User: The target is ribose 5-phosphate isomerase from Alphaproteobacteria: MTQKLTDRPISIAADHRGVALKARLKAWLLANGYTVKDCGTDSDAERVDAMDYALQLAAEIKAGRSDFAIGICGSGQMMAITANRFPFIRATLLHAAEETVGAREHGDANMLVLGADATDDVTAEHILKAFLNTAAVGERYAARRERLAKLDISGL

The starting design is a 63-residue minibinder: FNYDLEFTEEVAKYFVQYVKDELGVEIDPEVSFDRLKKMFEQLFSSNQKKLYQKFKDKVEAAQ

Predicted starting complex, target first:
């Protein structure tokens, strides 16, 4: 049995469209030996802004309270776009477990984003499992990630 | 953590079945009571109030 990629809590959040999927993924994480920090929301009845939850998840990673975060909204697009505004976030919106290899091995993605309207529960669980069990590859990919973290847009 | 259902051995049995039936997740039958209690507390945090109320209703109907 290889060790898990993290001993820290997995931070998870969803907007109103992702509340049911969040519950299932929390249960999966807990059943598989992870601890979880649930950053909200808790109701599918009130419209909320996915960007607020992307910011909360980013804060958990910035502070070092989580190594990995999971964000869920309807399509996943605004969640991922918002999260990637920060140089310490590498968010990836995935629709199939096969996509995790590139996101994790090459990208060292630290935030998984899922679209509750696009991805069924079983597929989302498979994506999450692959995401948390795929180690990043070093070598030239590590160098690319170091460059990414240091990009300075002021020279554009 | 503010739920009003005492997490006893009997409630733990309902919890394992509920997670399987409603969320599609199987919990290893060898998991200790203490670990089940921690899972219960994390799953039913304040950000899952509707899920908790549904579980509580099922437990109370069975008693």
């Amino acid at each position: 049995m290889t060790q898990k990629l993290t001993d820290r809590p997995i931070s998870i959040a969803a907007d109103h469209r992702g509340v049911a999927l969040k519950a299932r993924l929390k249960a999966w994480l807990l059943a598989n030996g992870y601890t979880v920090k649930d950053c909200g929301t808790d109701s599918d009845a009130e419209r909320v802004d996915a960007m607020d939850y992307a910011l909360q998840l980013a804060a958990e990673i910035k502070a070092g309270r989580s190594d990995f975060a999971i964000g869920i909204c309807g399509s996943g697009q605004m969640m991922a776009i918002t999260a990637n505004r920060f140089p310490f976030i590498r968010a990836t919106l995935l629709h199939a477990a096969e996509e995790t290899v590139g996101a994790r091995e090459h990208g060292d993605a630290n935030m998984l984003v899922l679209g509750a309207d696009a991805t069924d529960d079983v597929t989302a669980e498979h994506i999450l499992k692959a995401f948390l069990n795929t180690a990043a590859v070093g070598e030239r990919y590590a160098a690319r990630r170091e460059r990414l973290a240091k990009l300075d847009i002021s020279g554009l | 953590f503010n739920y009003d259902l005492e997490f006893t051995e009997e409630v733990a049995k309902y919890f394992v079945q509920y997670v399987k039936d409603e969320l599609g997740v199987e919990i290893d039958p060898e998991v200790s009571f203490d670990r089940l209690k921690k899972m219960f507390e994390q799953l039913f945090s304040s950000n899952q109030k509707k899920l908790y109320q549904k579980f509580k209703d099922k437990v109370e109907a069975a008693q």

Where do they meet?

Reply: The site centers on a target helix bearing Ala23, Lys26, Ala27, Leu30 and Ala31, and extends along the strand from Thr35 to Asp38 into a loop reaching Asp44. Every structure and binding effect here is computed, and none is measured.

User: What does Q42M do, in the binder's second helix?

Reply: It is predicted to destabilize the complex greatly. Methionine still packs against the target's Leu30 and Thr35, but lacks the amide with which Gln42 hydrogen-bonds to the backbone of target Val36. The bond from the binder's backbone to target Lys26 also disappears. These polar losses probably explain the decline.

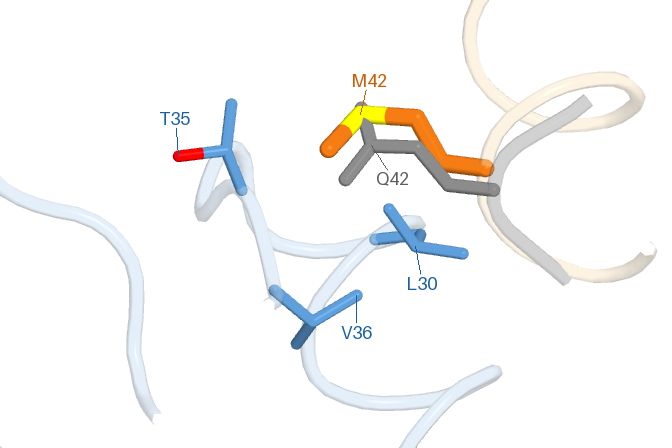
Q42M beside target Leu30, Thr35 and Val36, with the old side chain gray, the new one orange and target residues blue. The close-ups each come from a single predicted structure, whose polar contacts are dashed; the description keeps to bonds found in a majority of the models.

User: And Q42K?

Reply: Predicted binding is much weaker than for the starting design. Lysine keeps only the packing on target Leu30, and binder Leu23 loses contact with target Ala27. Its charged tip appears to be a poor replacement for the amide.

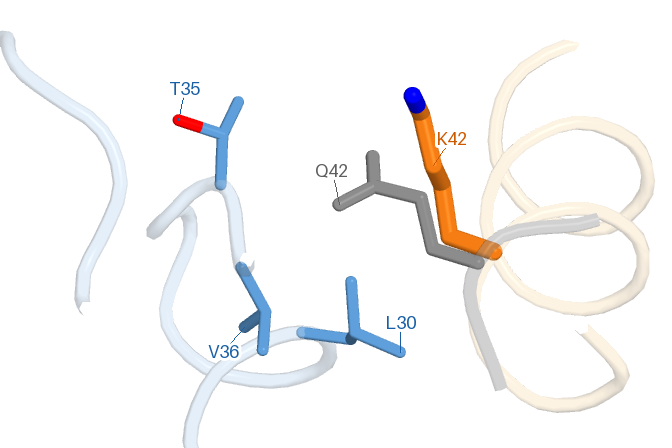
Q42K with target Leu30, Thr35 and Val36.

User: What about Q42F?

Reply: The modelled interface deteriorates sharply, so the starting design remains the incumbent. The variant has no reliable placement on the target. A rigid ring unable to make glutamine's hydrogen bonds may fit badly, but there are no contacts to confirm that.

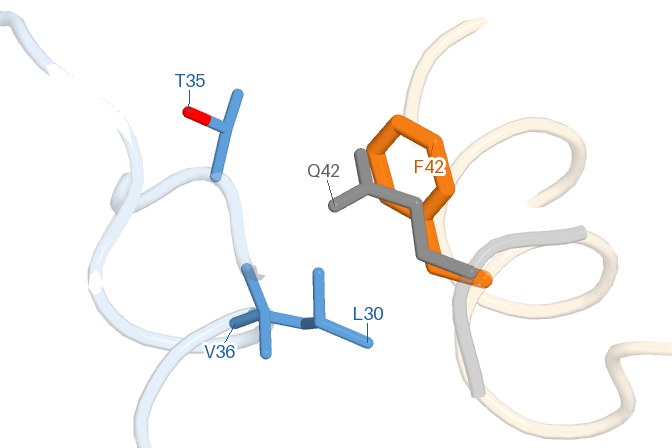
Q42F near target Leu30, Thr35 and Val36.

User: Suppose Q42M comes with S45D, in the loop after that helix?

Reply: This variant is expected to be a stronger binder, and both substitutions enter the incumbent. The hydrogen bond from Ser45 to target Lys26 gives way to a salt bridge from Asp45, despite the like charge of target Asp38 nearby. Met42 packs on target Leu30 and Thr35 and now retains its backbone bond to Lys26.

Since Q42M alone does badly, aspartate accounts for the recovery, perhaps by holding the lysine in place. Whether methionine adds anything is unknown, because Asp45 is not tried with Gln42.

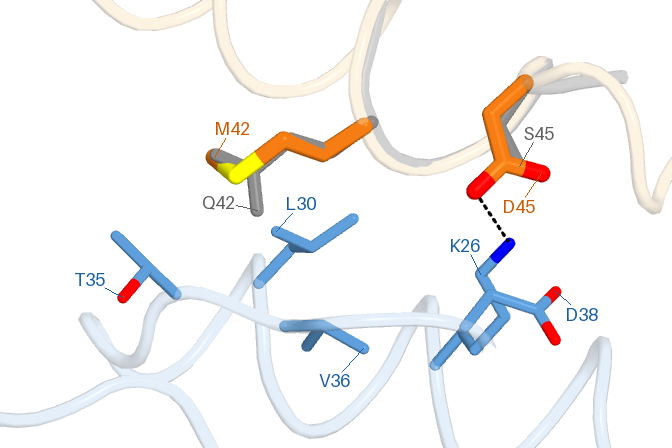
Q42M and S45D with target Lys26, Leu30, Thr35, Val36 and Asp38.

User: How do L23Q and Q48L fare together?

Reply: Predicted binding is far weaker, and no dependable pose emerges. In the incumbent, Leu23 of the first helix lies against target Ala23, Arg24 and Ala27, while Gln48 in a loop rests on target Ala23 and Lys26. A polar amide may suit the alanines poorly, or branched leucine may fit badly at 48. The two effects cannot be separated.

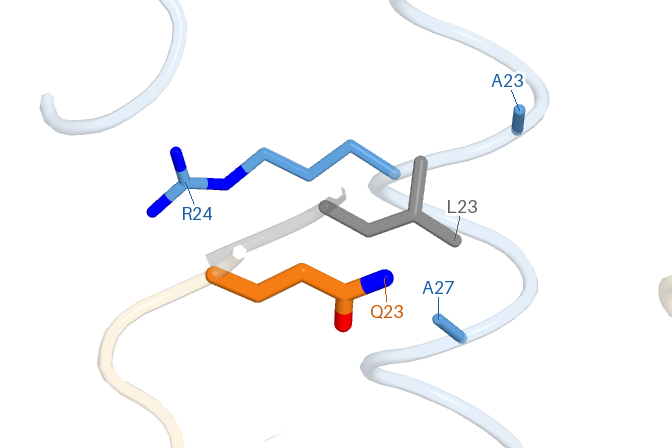
L23Q near target Ala23, Arg24 and Ala27, with the variant laid onto the earlier design's pose.

User: What happens with D45N?

Reply: The modelled interface deteriorates markedly. The salt bridge is gone, Asn45 only grazes target Lys26 and Asp38, and binder Met42 loses its backbone bond to Lys26. Asparagine is nearly the same shape as aspartate, which suggests that the charge matters and that pairing with Lys26 outweighs repulsion from Asp38.

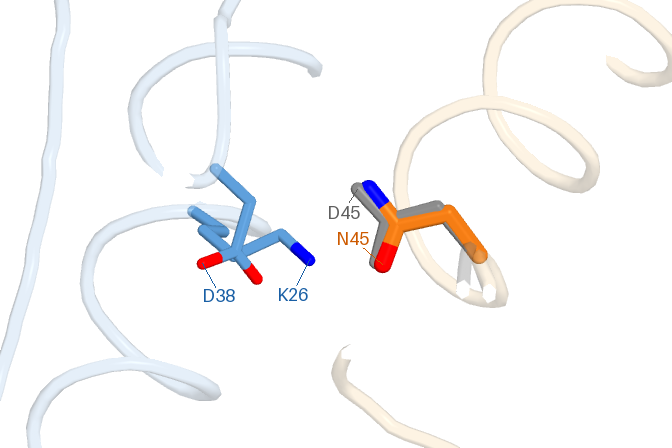
D45N beside target Lys26 and Asp38.

User: And E26D with Q48K, both in binder loops?

Reply: Together they are predicted to destabilize the complex severely, leaving its arrangement uncertain. In the incumbent, binder Glu26 only brushes target Ala31, whereas Gln48 packs on target Ala23 and Lys26. A new positive charge beside that lysine is a plausible cause, although E26D cannot be cleared.

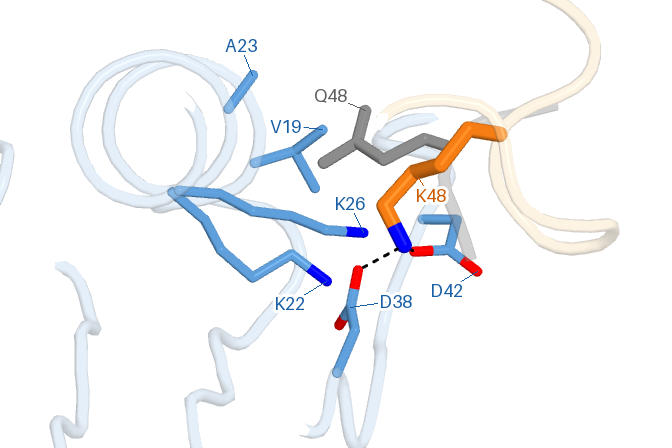
Q48K with target Val19, Lys22, Ala23, Lys26, Asp38 and Asp42.

User: What does Q48M do?

Reply: It is predicted to stabilize the complex and is carried forward. Methionine keeps glutamine's packing on target Ala23 and Lys26 and also reaches Lys22. Lysines have hydrocarbon stems beneath their charged tips, so a flexible, unbranched, nonpolar side chain can lie along them. That fit probably explains the gain.

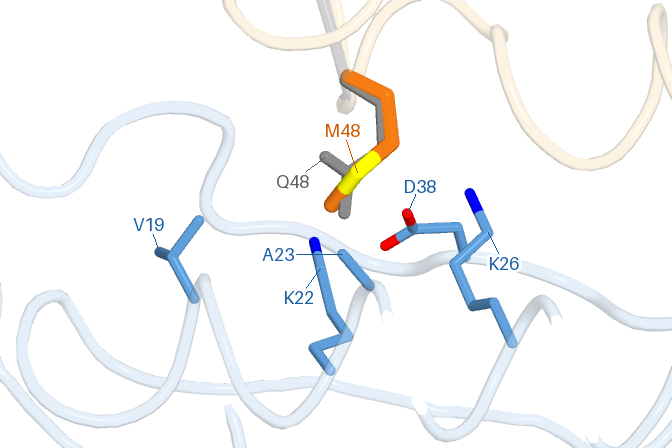
Q48M with target Val19, Lys22, Ala23, Lys26 and Asp38.

User: How about N47M, next door?

Reply: The variant is expected to be a much weaker binder than the new incumbent. Asn47 hydrogen-bonds to the backbone of target Asp38 and packs against Asp38 and Gly40, whereas the methionine variant cannot be positioned with confidence. The exposed target backbone seems to need a compact polar partner.

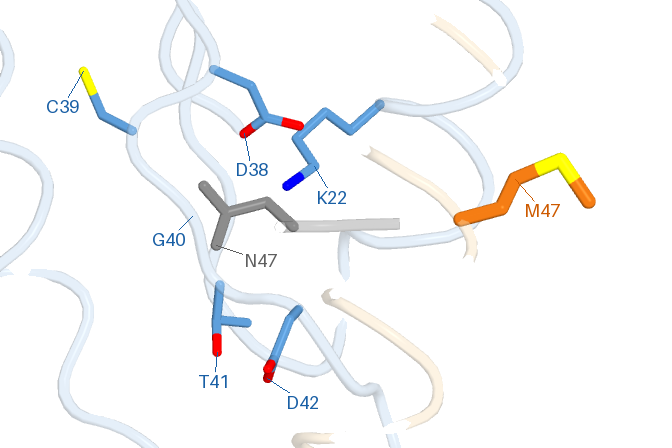
N47M near target Lys22, Asp38, Cys39, Gly40, Thr41 and Asp42, with the variant laid onto the earlier design's pose.

User: What about R35S, in the second helix?

Reply: Predicted binding is about the same, and the incumbent stays. Arg35 hydrogen-bonds to the backbone of target Leu30, while the short serine makes no lasting contact. Binder Met39 also loses its packing on target Ala31. These contacts at the end of the target helix apparently contribute little.

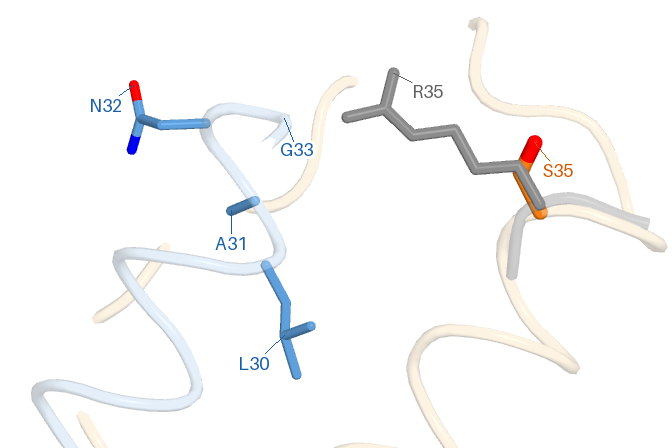
R35S near target Leu30, Ala31, Asn32 and Gly33.

User: And I27A together with M42F?

Reply: The modelled interface deteriorates greatly. Binder Ile27, in a loop, just skims target Ala31, and alanine loses that touch. Phe42 still packs on target Leu30 and Thr35, but its backbone bond to Lys26 is gone, and binder Leu43 lifts off target Ala27. The ring may be displacing the helix, consistent with Q42F, though trimming Ile27 could also unsettle the binder.

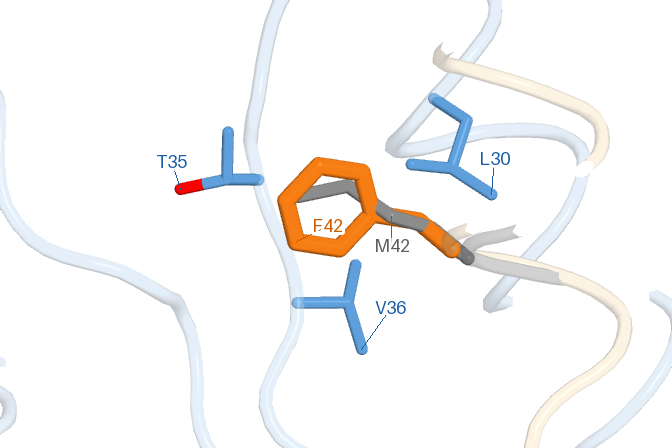
M42F with target Leu30, Thr35 and Val36.

User: What does V31A do?

Reply: The complex is predicted to be about as stable as before, and the substitution is not kept. Neither valine nor alanine in this binder loop steadily touches the target. Binder Arg35 gains a hydrogen bond to the backbone of target Ala31 without evident benefit, which agrees with R35S.

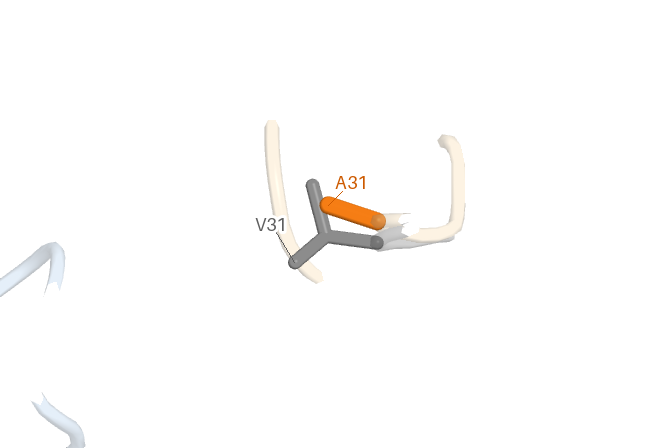
V31A, with no target residue close enough to draw.

User: And N2E, near the binder's amino terminus?

Reply: The modelled interface is essentially unchanged, so Asn2 stays. Neither side chain has a regular partner on the target, presumably leaving the added charge little to act on.

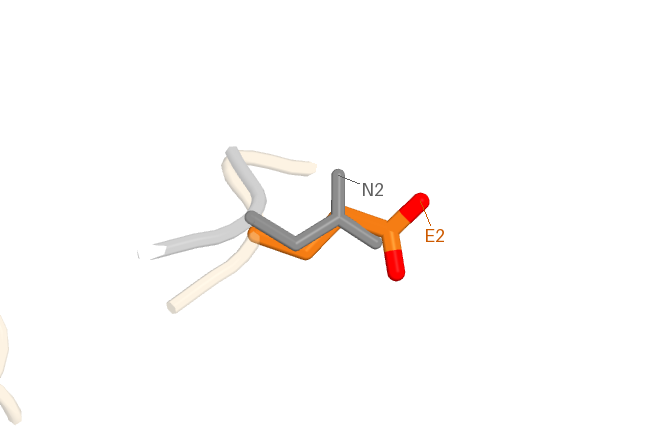
N2E, with no target residue near enough to show.

User: What about R35A with D45S?

Reply: Predicted binding is much weaker. Ala35 gives up the hydrogen bond to the backbone of target Leu30, and Ser45 offers target Lys26 a hydrogen bond in place of the salt bridge. Neither substitution is tried alone in this incumbent, but the tolerance of R35S and the cost of D45N point toward the lost negative charge.

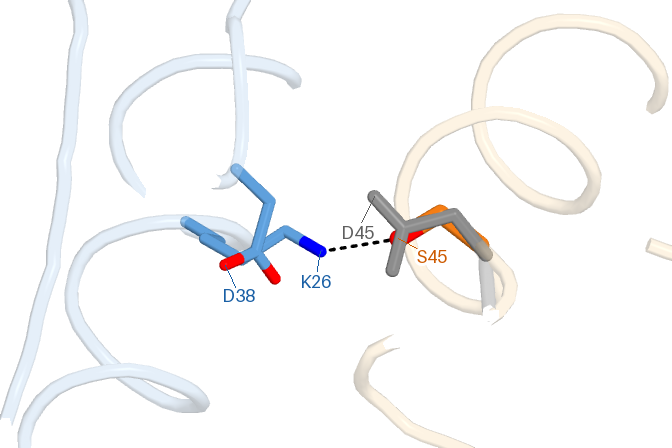
D45S beside target Lys26 and Asp38.

User: How does K49L fare, in the third helix?

Reply: It is expected to be neither a stronger nor a weaker binder, and is not adopted. Although it follows Met48, position 49 makes no consistent target contact as lysine or leucine, so the added hydrophobicity seems to go unused.

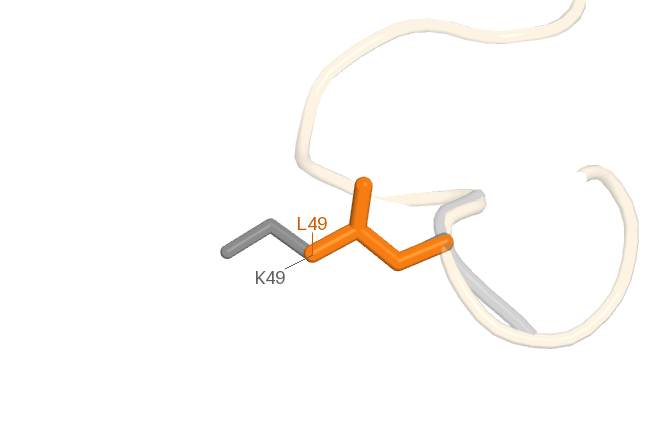
K49L, with no target residue in drawing range.

User: And E30D?

Reply: Predicted binding hardly changes, and the incumbent stands. The substitution shortens a side chain in a binder loop while keeping its charge, and neither version holds a contact with the target.

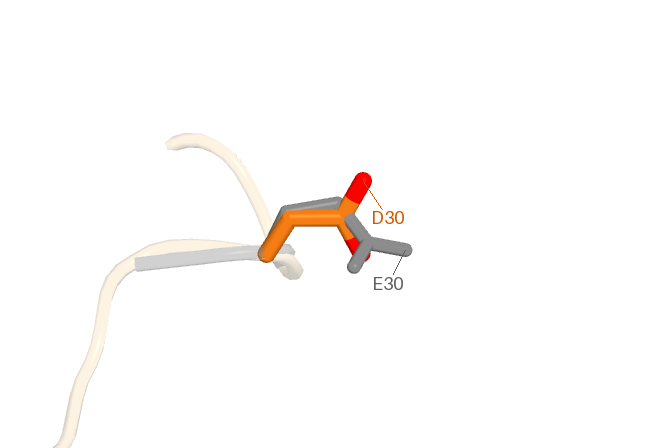
E30D, with no target residue close enough to appear.

User: Which design comes out best, and what does this target want?

Reply: The best carries Q42M, S45D and Q48M. It is expected to be a stronger binder than the start, and its interface is modelled with confidence: FNYDLEFTEEVAKYFVQYVKDELGVEIDPEVSFDRLKKMFEMLFDSNMKKLYQKFKDKVEAAQ

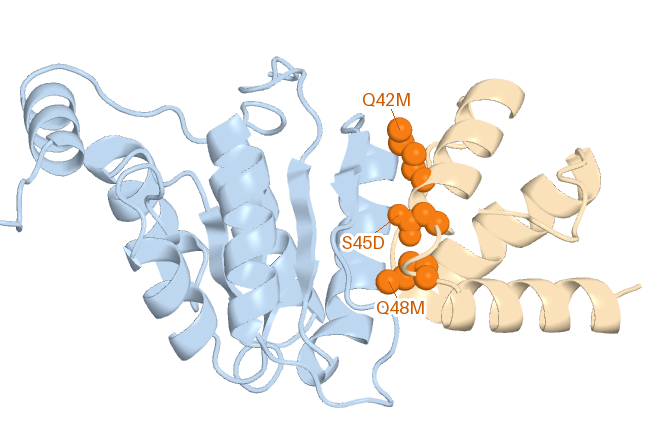
The final complex, with the target pale blue, the binder pale orange and side chains that differ from the start as orange spheres.

The predictions favor a binder built around target Lys26, with negatively charged Asp45 at its tip, flexible nonpolar Met48 along it and neighboring Lys22, and backbone hydrogen bonds from binder positions 42 and 43. They also favor the small, polar Asn47 against the backbone of target Asp38. At binder position 42, glutamine serves alongside Ser45, while methionine does well only with Asp45.

Binder Leu23, Val25, Met39 and Leu43 cover the target helix with nonpolar side chains, and Lys50 pairs with target Asp44, though none is tested alone. Binder positions 2, 30, 31, 35 and 49 tolerate the single substitutions tried, without predicted gain.

The predictions argue against removing the charge at binder position 45, placing methionine at 47, or putting lysine or phenylalanine at 42. Glutamine at 23 and leucine or lysine at 48 also warrant caution, though they appear only in paired substitutions.